# Substitutions in a minibinder against a folate-pathway pyrophosphokinase

The starting design was an 86-residue helical minibinder, modelled against the C-terminal helices and neighbouring strands and loops of 2-amino-4-hydroxy-6-hydroxymethyldihydropteridine pyrophosphokinase. All structures and binding outcomes were computed predictions, not measurements.

Target sequence: MRCYIGVGSNLGDRQGNIEAAIQGLREAGGIEVTKVSSIYETEPVGGPQQPKYLNGVIAINTELEPRQLLLALQKIENQFGRERSVKNGPRTIDLDILMYGEEEIDEPDLKIPHPRMHEREFVLKPLRDIVQG

Starting design: SNMTKKERRKERKRKIKKLLKKVRKIRKKLKKKLKKVKKDSKEAKRIKRQLRILDIFEEILEYLQESDDPLEILIEMIHDYLKGYN

The predicted pose of the binder on its target:
């Protein structure tokens, strides 16, 4: 299944965190990383005042079902030891399922396509890089 | 879907053509509005961000018009965004 993963970091070595997360995807089993976008510096959206993000989009092929993919992403995020409990605050690494093939899923803790991604320049810029090719 | 691959391509092209027309129409309206607002105002910054998003949409749609990449959900998301500009 072709999927698109949003990646972001606004805490610590942001570029290094993104590179380590991409390597985590390659090592997870059942995931093939096929393309990585350029990485963009962006302003945080909503929430408290916080450092700027680095953001990108990763194209993958996966054998994992959507819930299995979510759990794999959460496992990678947990390896960075999430630094806070405040919603939308600074993050060492953030991995989001943007799209999972052509599927639509709306469950309390799993929403695909990712909500309002089409309103977010920090998603659309790197997504354009992946789409164009 | 009951549609053939050829029929799906035709439907996709028709939809994208309509969306591209709407993007260009909205861009013209936003550019006119931008001329009427105070430079560097909060409203001017909002319009400029909207114009950048429309430019990204146009690039994506132009690529997908000539591609069979399975990104119909992205086309639908762009469509839903543009509905807000009626």
């Amino acid at each position: 299944m072709r999927c698109y993963i949003g990646v972001g970091s606004n805490l610590g070595d942001r570029q290094g965190n993104i590179e380590a997360a991409i390597q985590g995807l390659r090592e997870a089993g059942g995931i093939e990383v096929t393309k990585v976008s350029s990485i963009y510096e962006t302003e945080p959206v909503g929430g408290p005042q916080q450092p700027k993000y680095l953001n990108g989009v990763i194209a993958i092929n996966t054998e994992l079902e959507p819930r299995q993919l979510l759990l794999a992403l959460q496992k990678i995020e947990n390896q960075f030891g999430r630094e806070r409990s405040v919603k939308n605050g600074p993050r060492t690494i953030d991995l989001d399922i943007l799209m999972y093939g052509e599927e639509e899923i709306d469950e309390p803790d799993l929403k695909i396509p990712h909500p309002r991604m089409h309103e977010r320049e920090f998603v659309l810029k790197p997504l354009r890089d992946i789409v164009q090719g | 879907s009951n549609m053939t691959k050829k029929e799906r391509r035709k439907e996709r092209k028709r939809k994208i053509k309509k969306l591209l027309k709407k993007v260009r129409k909205i861009r013209k309206k936003l550019k006119k509005k931008l001329k009427k607002v105070k430079k560097d105002s909060k409203e001017a910054k909002r319009i400029k961000r909207q114009l950048r998003i429309l430019d990204i949409f146009e690039e994506i749609l132009e690529y997908l018009q000539e591609s069979d990449d399975p990104l119909e959900i992205l086309i639908e998301m762009i469509h839903d965004y543009l509905k807000g500009y009626n």

The binder's second helix lay along target Glu121, Leu124, Arg128 and Val131, with salt bridges from binder Arg52 to Glu121 and from binder Glu59 to Arg128. The following loop and the start of the third helix made backbone hydrogen bonds to target Glu102, and that helix continued across target Pro113, Met117 and His118. Each design was compared with the best sequence up to that point, termed the parent sequence.

## p.Arg49Asn, p.Ile53Phe and p.Met77Asn

In the binder's second helix, Arg49 grazed target Glu121 and Ile53 rested on Leu124; in the third, Met77 covered target Pro113, Met117 and His118. As a variant of the parent sequence, this design was predicted to be a much weaker binder. No reliable pose emerged, and the contributions of the substitutions could not be separated.

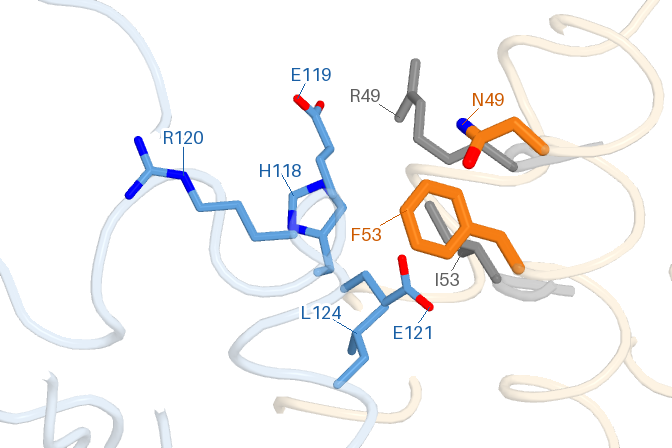
Binder p.Ile53Phe and p.Arg49Asn near target Glu119, Glu121 and Leu124, with old side chains gray, new ones orange and target residues blue. Throughout, dashed lines are the polar contacts of just the one model drawn; only those that persist from model to model count as bonds in the text.

## p.Met77Asn

Asparagine alone replaced binder Met77, which lay against target Pro113, Met117 and His118. Under this substitution, predicted affinity fell steeply. The binder could not be placed with confidence, suggesting that a short polar amide was a poor replacement for a long hydrophobic side chain on this patch.

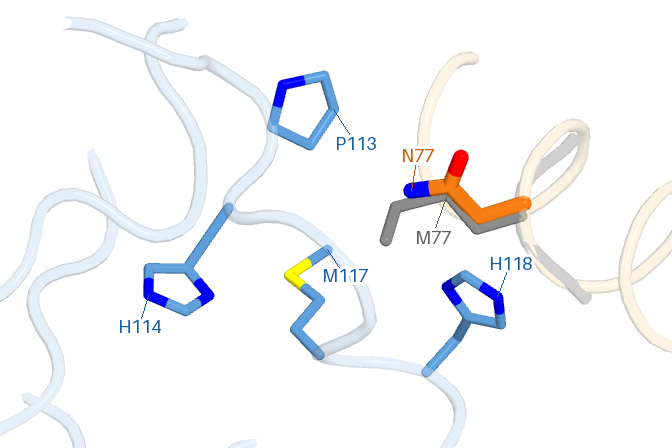
Binder p.Met77Asn beside target Pro113, Met117 and His118.

## p.Glu59His, p.Asp69Met and p.Pro70His

Binder Glu59 paired with target Arg128 and hydrogen-bonded to Gln132, while loop residues Asp69 and Pro70 brushed target Val131 and Glu102, respectively. The prediction flagged a possible large loss of affinity. The complex had no dependable arrangement; removing the salt bridge or the loop's rigid proline may have contributed.

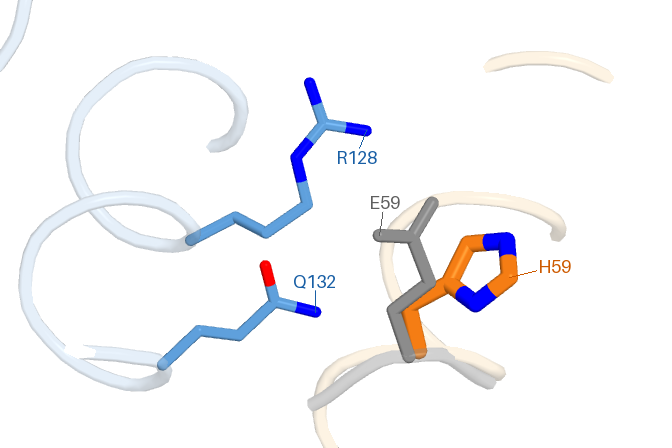
Binder p.Glu59His, overlaid on the earlier pose, with target Arg128 and Gln132.

## p.Arg49Gln, p.Glu72Ile and p.Leu74Ala

Binder Arg49 lay at the edge of target Glu121, the Glu72 backbone bonded to target Glu102, and Leu74 contacted target Leu127. The variant was modelled as a far weaker binder than the parent sequence. Its placement was uncertain, although alanine would plausibly have left hydrophobic space unfilled.

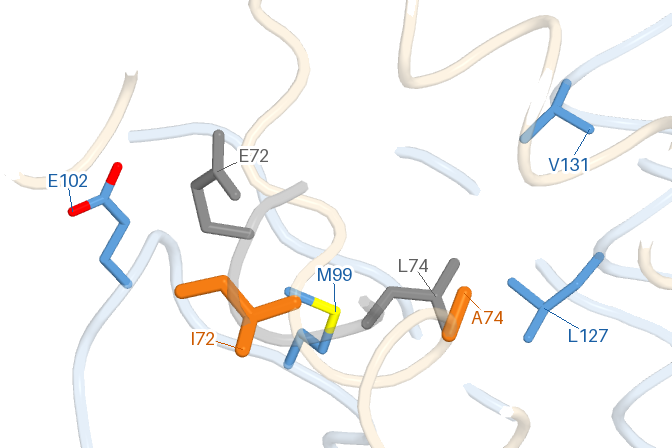
Binder p.Glu72Ile and p.Leu74Ala near target Glu102 and Leu127.

## p.Leu74Lys and p.Tyr81Phe

Both substitutions fell in the binder's third helix, where Leu74 met target Leu127 and Tyr81 met target His118 and Glu119. Under this pair, computed affinity dropped sharply. No convincing pose remained. Placing a charge against a hydrophobic surface seemed a likelier cause than losing the tyrosine hydroxyl, but neither change was isolated.

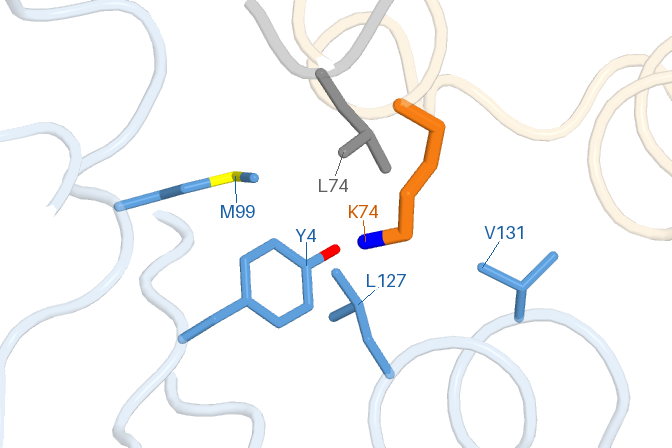
Binder p.Leu74Lys among target Tyr4, Met99, Leu127 and Val131.

## p.Arg46Lys and p.Phe57Tyr

In the binder's second helix, Arg46 had no lasting target contact and Phe57 leaned on target Leu124. The pair was flagged for a possible affinity gain and entered the parent sequence.

Tyr57 retained Leu124, packed against target His118 and hydrogen-bonded to its backbone. Binder Arg49 also gained a hydrogen bond to the backbone of target Glu119, a residue that binder Ile53 now touched. Because Lys46 remained unengaged, tyrosine was the likelier contributor, perhaps by adjusting how the helix sat.

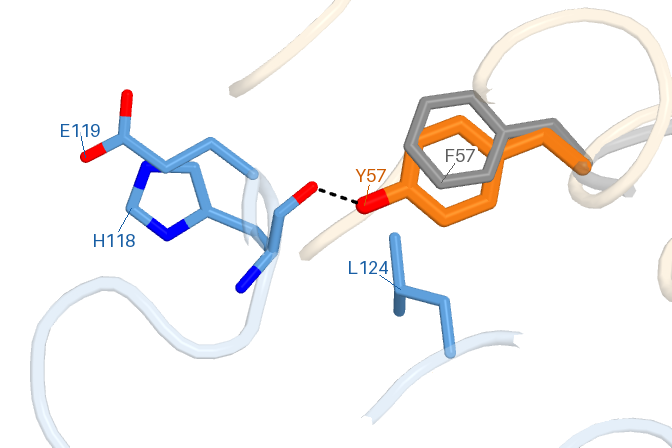
Binder p.Phe57Tyr with target His118, Glu119 and Leu124.

## p.Ile73Val and p.Met77Phe

Binder Ile73 nestled among target Met99, Glu102, Glu104 and Pro113, a helical turn from binder Met77 on Pro113, Met117 and His118. This variant was predicted to bind much more weakly than the parent sequence. Val73 kept the backbone bond to Glu102 but lost Met99 and Glu104, whereas Phe77 retained methionine's partners. Reduced packing by valine, a poor fit of the rigid ring, or both could have been responsible.

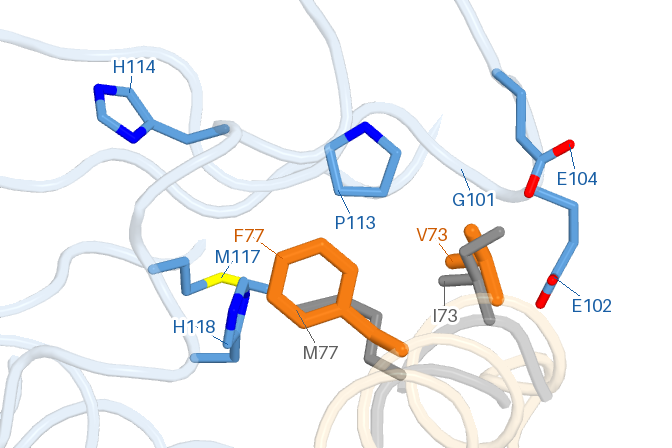
Binder p.Ile73Val and p.Met77Phe near target Glu102, Pro113, Met117 and His118.

## p.Met77Trp

Tryptophan replaced binder Met77 over target Pro113, Met117 and His118. Under this substitution, expected affinity moved downward. Trp77 reached target Met99 and Leu127 but left Pro113, and binder Leu74 gained Met99. Meanwhile, binder Tyr57 lost its packing against His118, and binder Leu71 its backbone bond to target Glu102. The bulky indole apparently found room at its neighbours' expense.

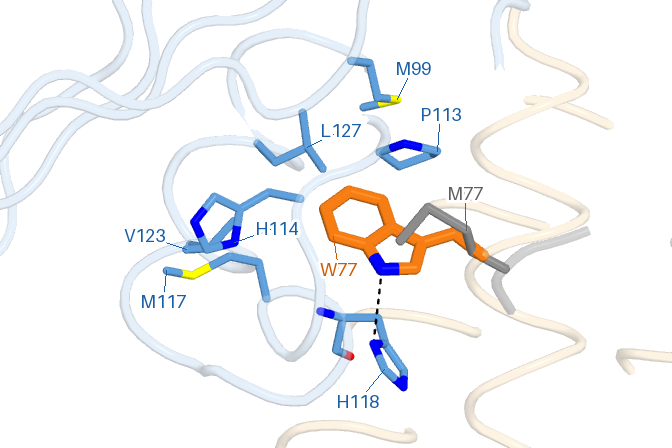
Binder p.Met77Trp among target Met99, Pro113, Met117, His118 and Leu127.

## p.Leu19Asn, p.Ile73Val and p.Leu74Ile

Binder Leu19, in the first helix, had no stable target partner; Ile73 touched target Met99, Glu102, Glu104 and Pro113, and Leu74 touched target Leu127. The calculation indicated a possible loss of affinity. Asn19 stayed unengaged, Val73 lost Glu104 and Pro113, and Ile74 exchanged Leu127 for Met99. Binder Glu72 also lost its backbone bond to Glu102, suggesting a less well-seated third helix, although Asn19 might have affected the fold.

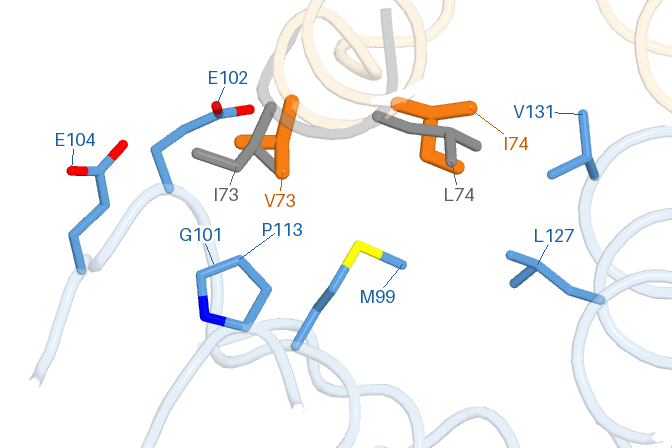
Binder p.Ile73Val and p.Leu74Ile near target Met99, Glu102, Pro113 and Leu127.

## p.Ile56Leu, p.Leu71Asp and p.Ile73Val

Binder Ile56 contacted target Leu124, Lys125 and Arg128. Binder Leu71 lay on target Tyr4 and Val131 and, like Ile73, bonded through its backbone to target Glu102. The variant was computed to be a far weaker binder than the parent sequence.

Leu56 traded Arg128 for target Glu121, and Val73 lost target Glu104 and Pro113. Asp71 hydrogen-bonded to Tyr4 but gave up Val131 and the backbone bond. A carboxylate in this hydrophobic site was a plausible cause, though not an isolated one.

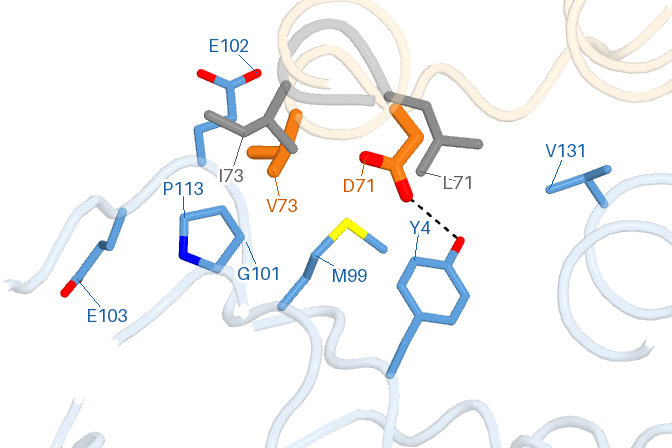
Binder p.Ile73Val and p.Leu71Asp with target Tyr4, Met99, Glu102 and Val131.

## p.Leu71Asn and p.Leu74Gln

Amides replaced binder Leu71, on target Tyr4 and Val131, and binder Leu74, on target Leu127. Under these substitutions, modelled affinity declined greatly. No trustworthy pose was found, consistent with this hydrophobic surface being poorly served even by uncharged polar groups.

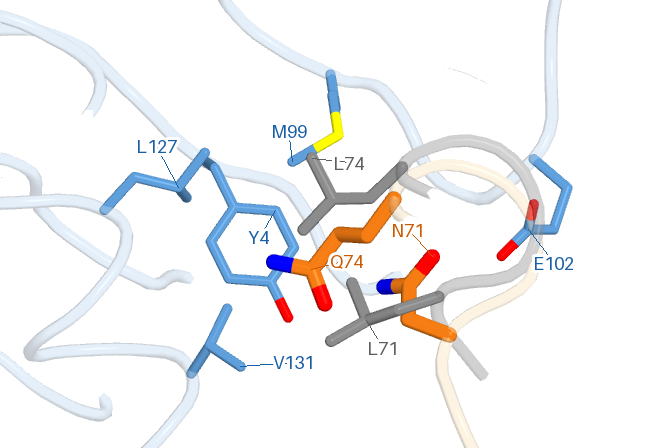
Binder p.Leu71Asn and p.Leu74Gln, overlaid on the earlier pose, near target Tyr4, Leu127 and Val131.

## p.Tyr57Met and p.Glu72Asp

Binder Tyr57 engaged target His118 and Leu124, while the binder's Glu72 backbone bonded to target Glu102. The pair was flagged as possibly neutral for affinity and was not retained. Met57 kept only Leu124, and Asp72 preserved the backbone bond while bringing its negative charge close to Glu102. The contacts did not explain this tolerance, which implied that the tyrosine hydrogen bond was dispensable.

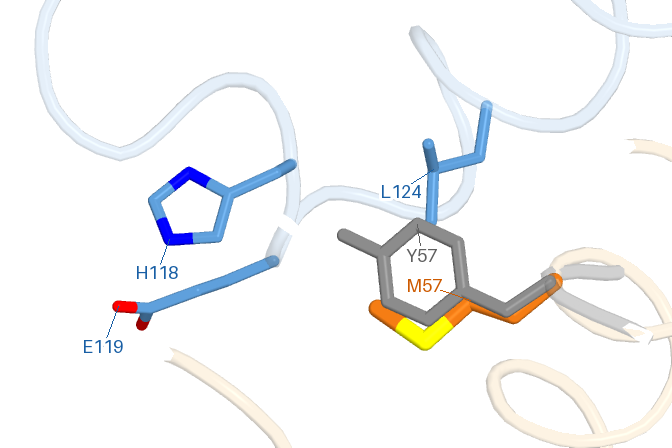
Binder p.Tyr57Met beside target His118, Glu119 and Leu124.

## p.Ile56Leu, p.Tyr63Arg and p.Glu76Phe

Binder Ile56 sat against target Leu124, Lys125 and Arg128, and Tyr63 against target Val131 and Gln132; Glu76 had no persistent partner. This variant was predicted to be a stronger binder and became the parent sequence.

Leu56 added target Glu121, and Arg63 hydrogen-bonded to the Arg128 backbone while packing against that residue and Val131. Phe76 remained unengaged. Elsewhere, binder Ile60 gained Leu124 and binder Asp69 reached target Arg2 and Tyr4, although binder Glu59 lost its bond to Gln132. A closer fit of the second helix was plausible, but no single substitution could be credited.

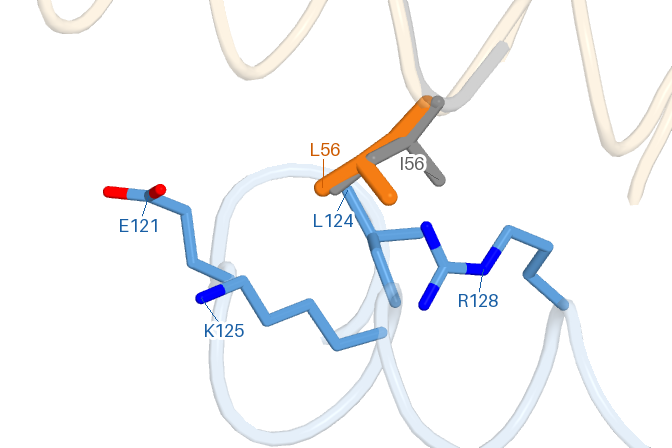
Binder p.Ile56Leu with target Glu121, Leu124, Lys125 and Arg128.

## p.Asp69Tyr

Tyrosine replaced binder loop residue Asp69, which now formed a salt bridge with target Arg2 and a hydrogen bond with target Tyr4. Under this substitution, predicted affinity was essentially unchanged, and the parent sequence was kept. Tyr69 simply packed against Arg2. That packing may have compensated, or the polar interactions may have contributed little in competition with water.

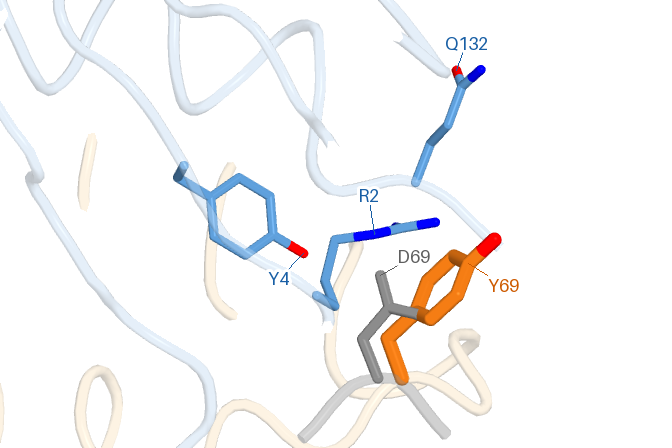
Binder p.Asp69Tyr near target Arg2, Tyr4 and Gln132.

## p.Ile53Phe and p.Met77Gly

Binder Ile53 touched target Glu121 and Leu124, and Met77 covered target Pro113, Met117 and His118. The prediction signalled a possible large affinity loss. Phe53 extended to target Glu119 and Arg120, but Gly77 scarcely reached His118. Glycine probably left the patch uncovered and loosened the helix, although a cost from phenylalanine could not be excluded.

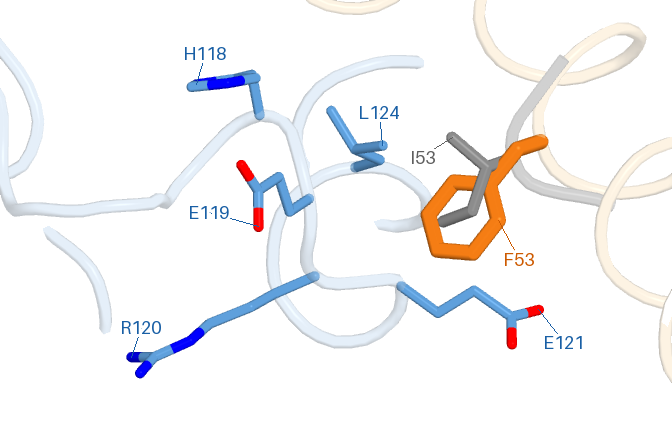
Binder p.Ile53Phe beside target Glu119, Arg120, Glu121 and Leu124.

## p.Glu59Leu and p.Tyr81Pro

Binder Glu59 formed a salt bridge with target Arg128, and Tyr81 rested on target His118 and Glu119. As a variant of the parent sequence, the design was expected to bind far more weakly. Leu59 still touched Arg128 but could not pair with its charge, and Pro81 had no sustained contact. Either loss may have mattered, as may proline's tendency to break helices.

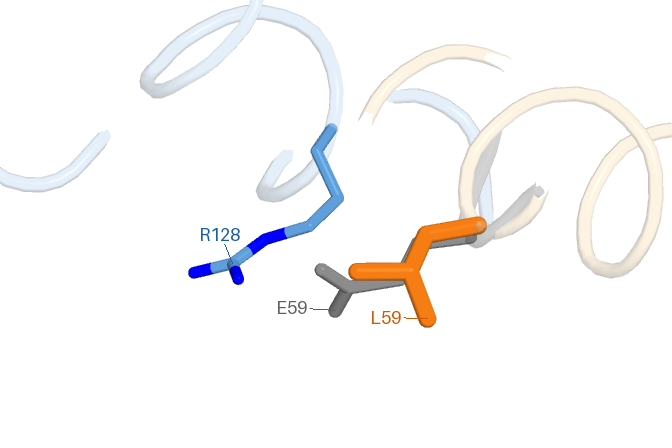
Binder p.Glu59Leu with target Arg128.

## p.Ile53Met, p.Tyr57Val and p.Arg63Glu

Along the binder's second helix, Ile53 met target Glu121 and Leu124, while Tyr57 and Arg63 bonded to the backbones of target His118 and Arg128, respectively. Under these substitutions, computed affinity fell markedly. Without a reliable pose, the cause remained uncertain; valine is short and a weak helix former, and glutamate cannot donate hydrogen bonds as arginine does.

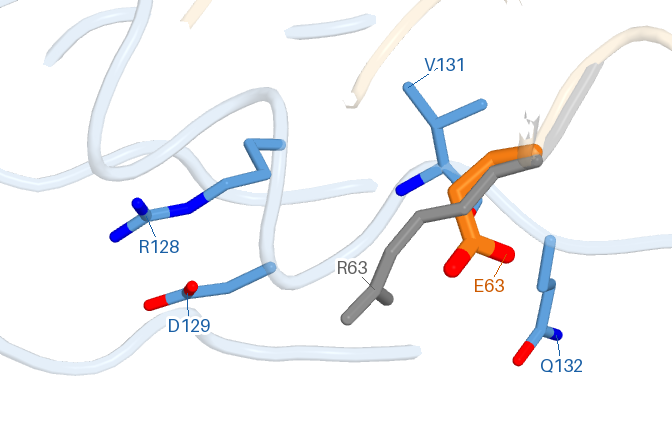
Binder p.Arg63Glu, overlaid on the earlier pose, near target Arg128, Asp129 and Val131.

## p.Arg49Tyr

Tyrosine replaced binder Arg49, which hydrogen-bonded from the second helix to the backbone of target Glu119. The substitution was flagged for a possible affinity gain and was carried into the parent sequence. Tyr49 bonded to the backbones of both target Glu119 and Glu121 and packed against Glu121. Its hydroxyl can both donate and accept hydrogen bonds, which, together with the rigid ring, probably suited this stretch of exposed backbone.

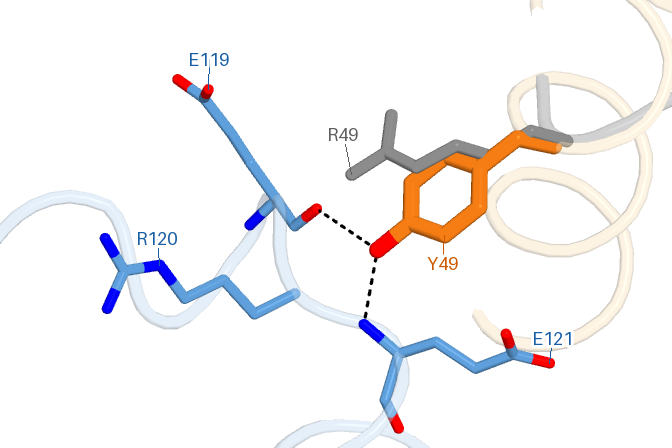
Binder p.Arg49Tyr beside target Glu119, Arg120 and Glu121.

## p.Leu71Asp

Aspartate alone replaced binder Leu71, which sat among target Tyr4, Met99 and Val131 and bonded through its backbone to Glu102. The variant was predicted to be a much weaker binder than the parent sequence. Asp71 retained only Tyr4, to which it hydrogen-bonded, and binder Glu72 also lost its bond to Glu102. The new hydrogen bond apparently could not offset the lost hydrophobic packing and loop anchoring.

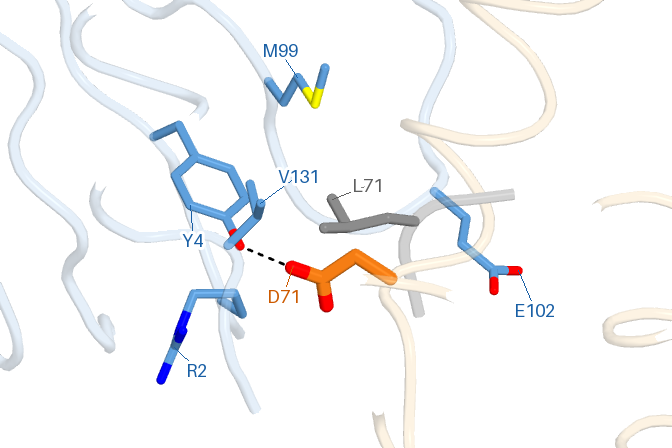
Binder p.Leu71Asp among target Tyr4, Met99, Glu102 and Val131.

## The final design and the target's preferences

The best design carried p.Arg46Lys, p.Arg49Tyr, p.Ile56Leu, p.Phe57Tyr, p.Tyr63Arg and p.Glu76Phe. It was predicted to bind far better than the starting design, with a confidently modelled interface.

Final design: SNMTKKERRKERKRKIKKLLKKVRKIRKKLKKKLKKVKKDSKEAKKIKYQLRILDLYEEILERLQESDDPLEILIFMIHDYLKGYN

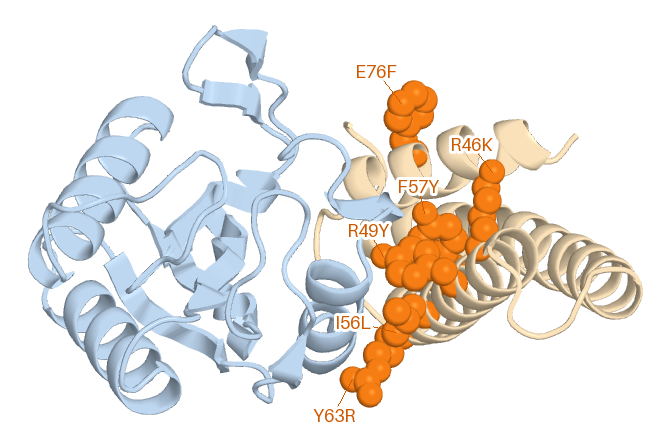
The final complex, with the target pale blue, the binder pale orange and side chains differing from the start as orange spheres.

The predictions favoured well-fitted hydrophobic side chains in the binder's loop and third helix. The clearest cases were Leu71, against target Tyr4, Met99 and Val131, and the flexible Met77, against target Pro113, Met117 and His118. Combined substitutions also supported keeping binder Ile73, Leu74 and Tyr81, along with the backbone bonds to target Glu102.

On the second helix, the favoured design surrounded target Leu124 with Ile53, Leu56, Tyr57 and Ile60, flanked by salt bridges from Arg52 and Glu59. Binder Tyr49, Tyr57 and Arg63 hydrogen-bonded to the target backbone, although only the benefit of Tyr49 was isolated. Binder positions 57 and 69 tolerated methionine and tyrosine, respectively.

The predictions disfavoured aspartate at binder position 71 and asparagine or tryptophan at 77, as well as designs that shortened 73, made 74 small or polar, removed the acid at 59 or placed glycine or proline in the third helix.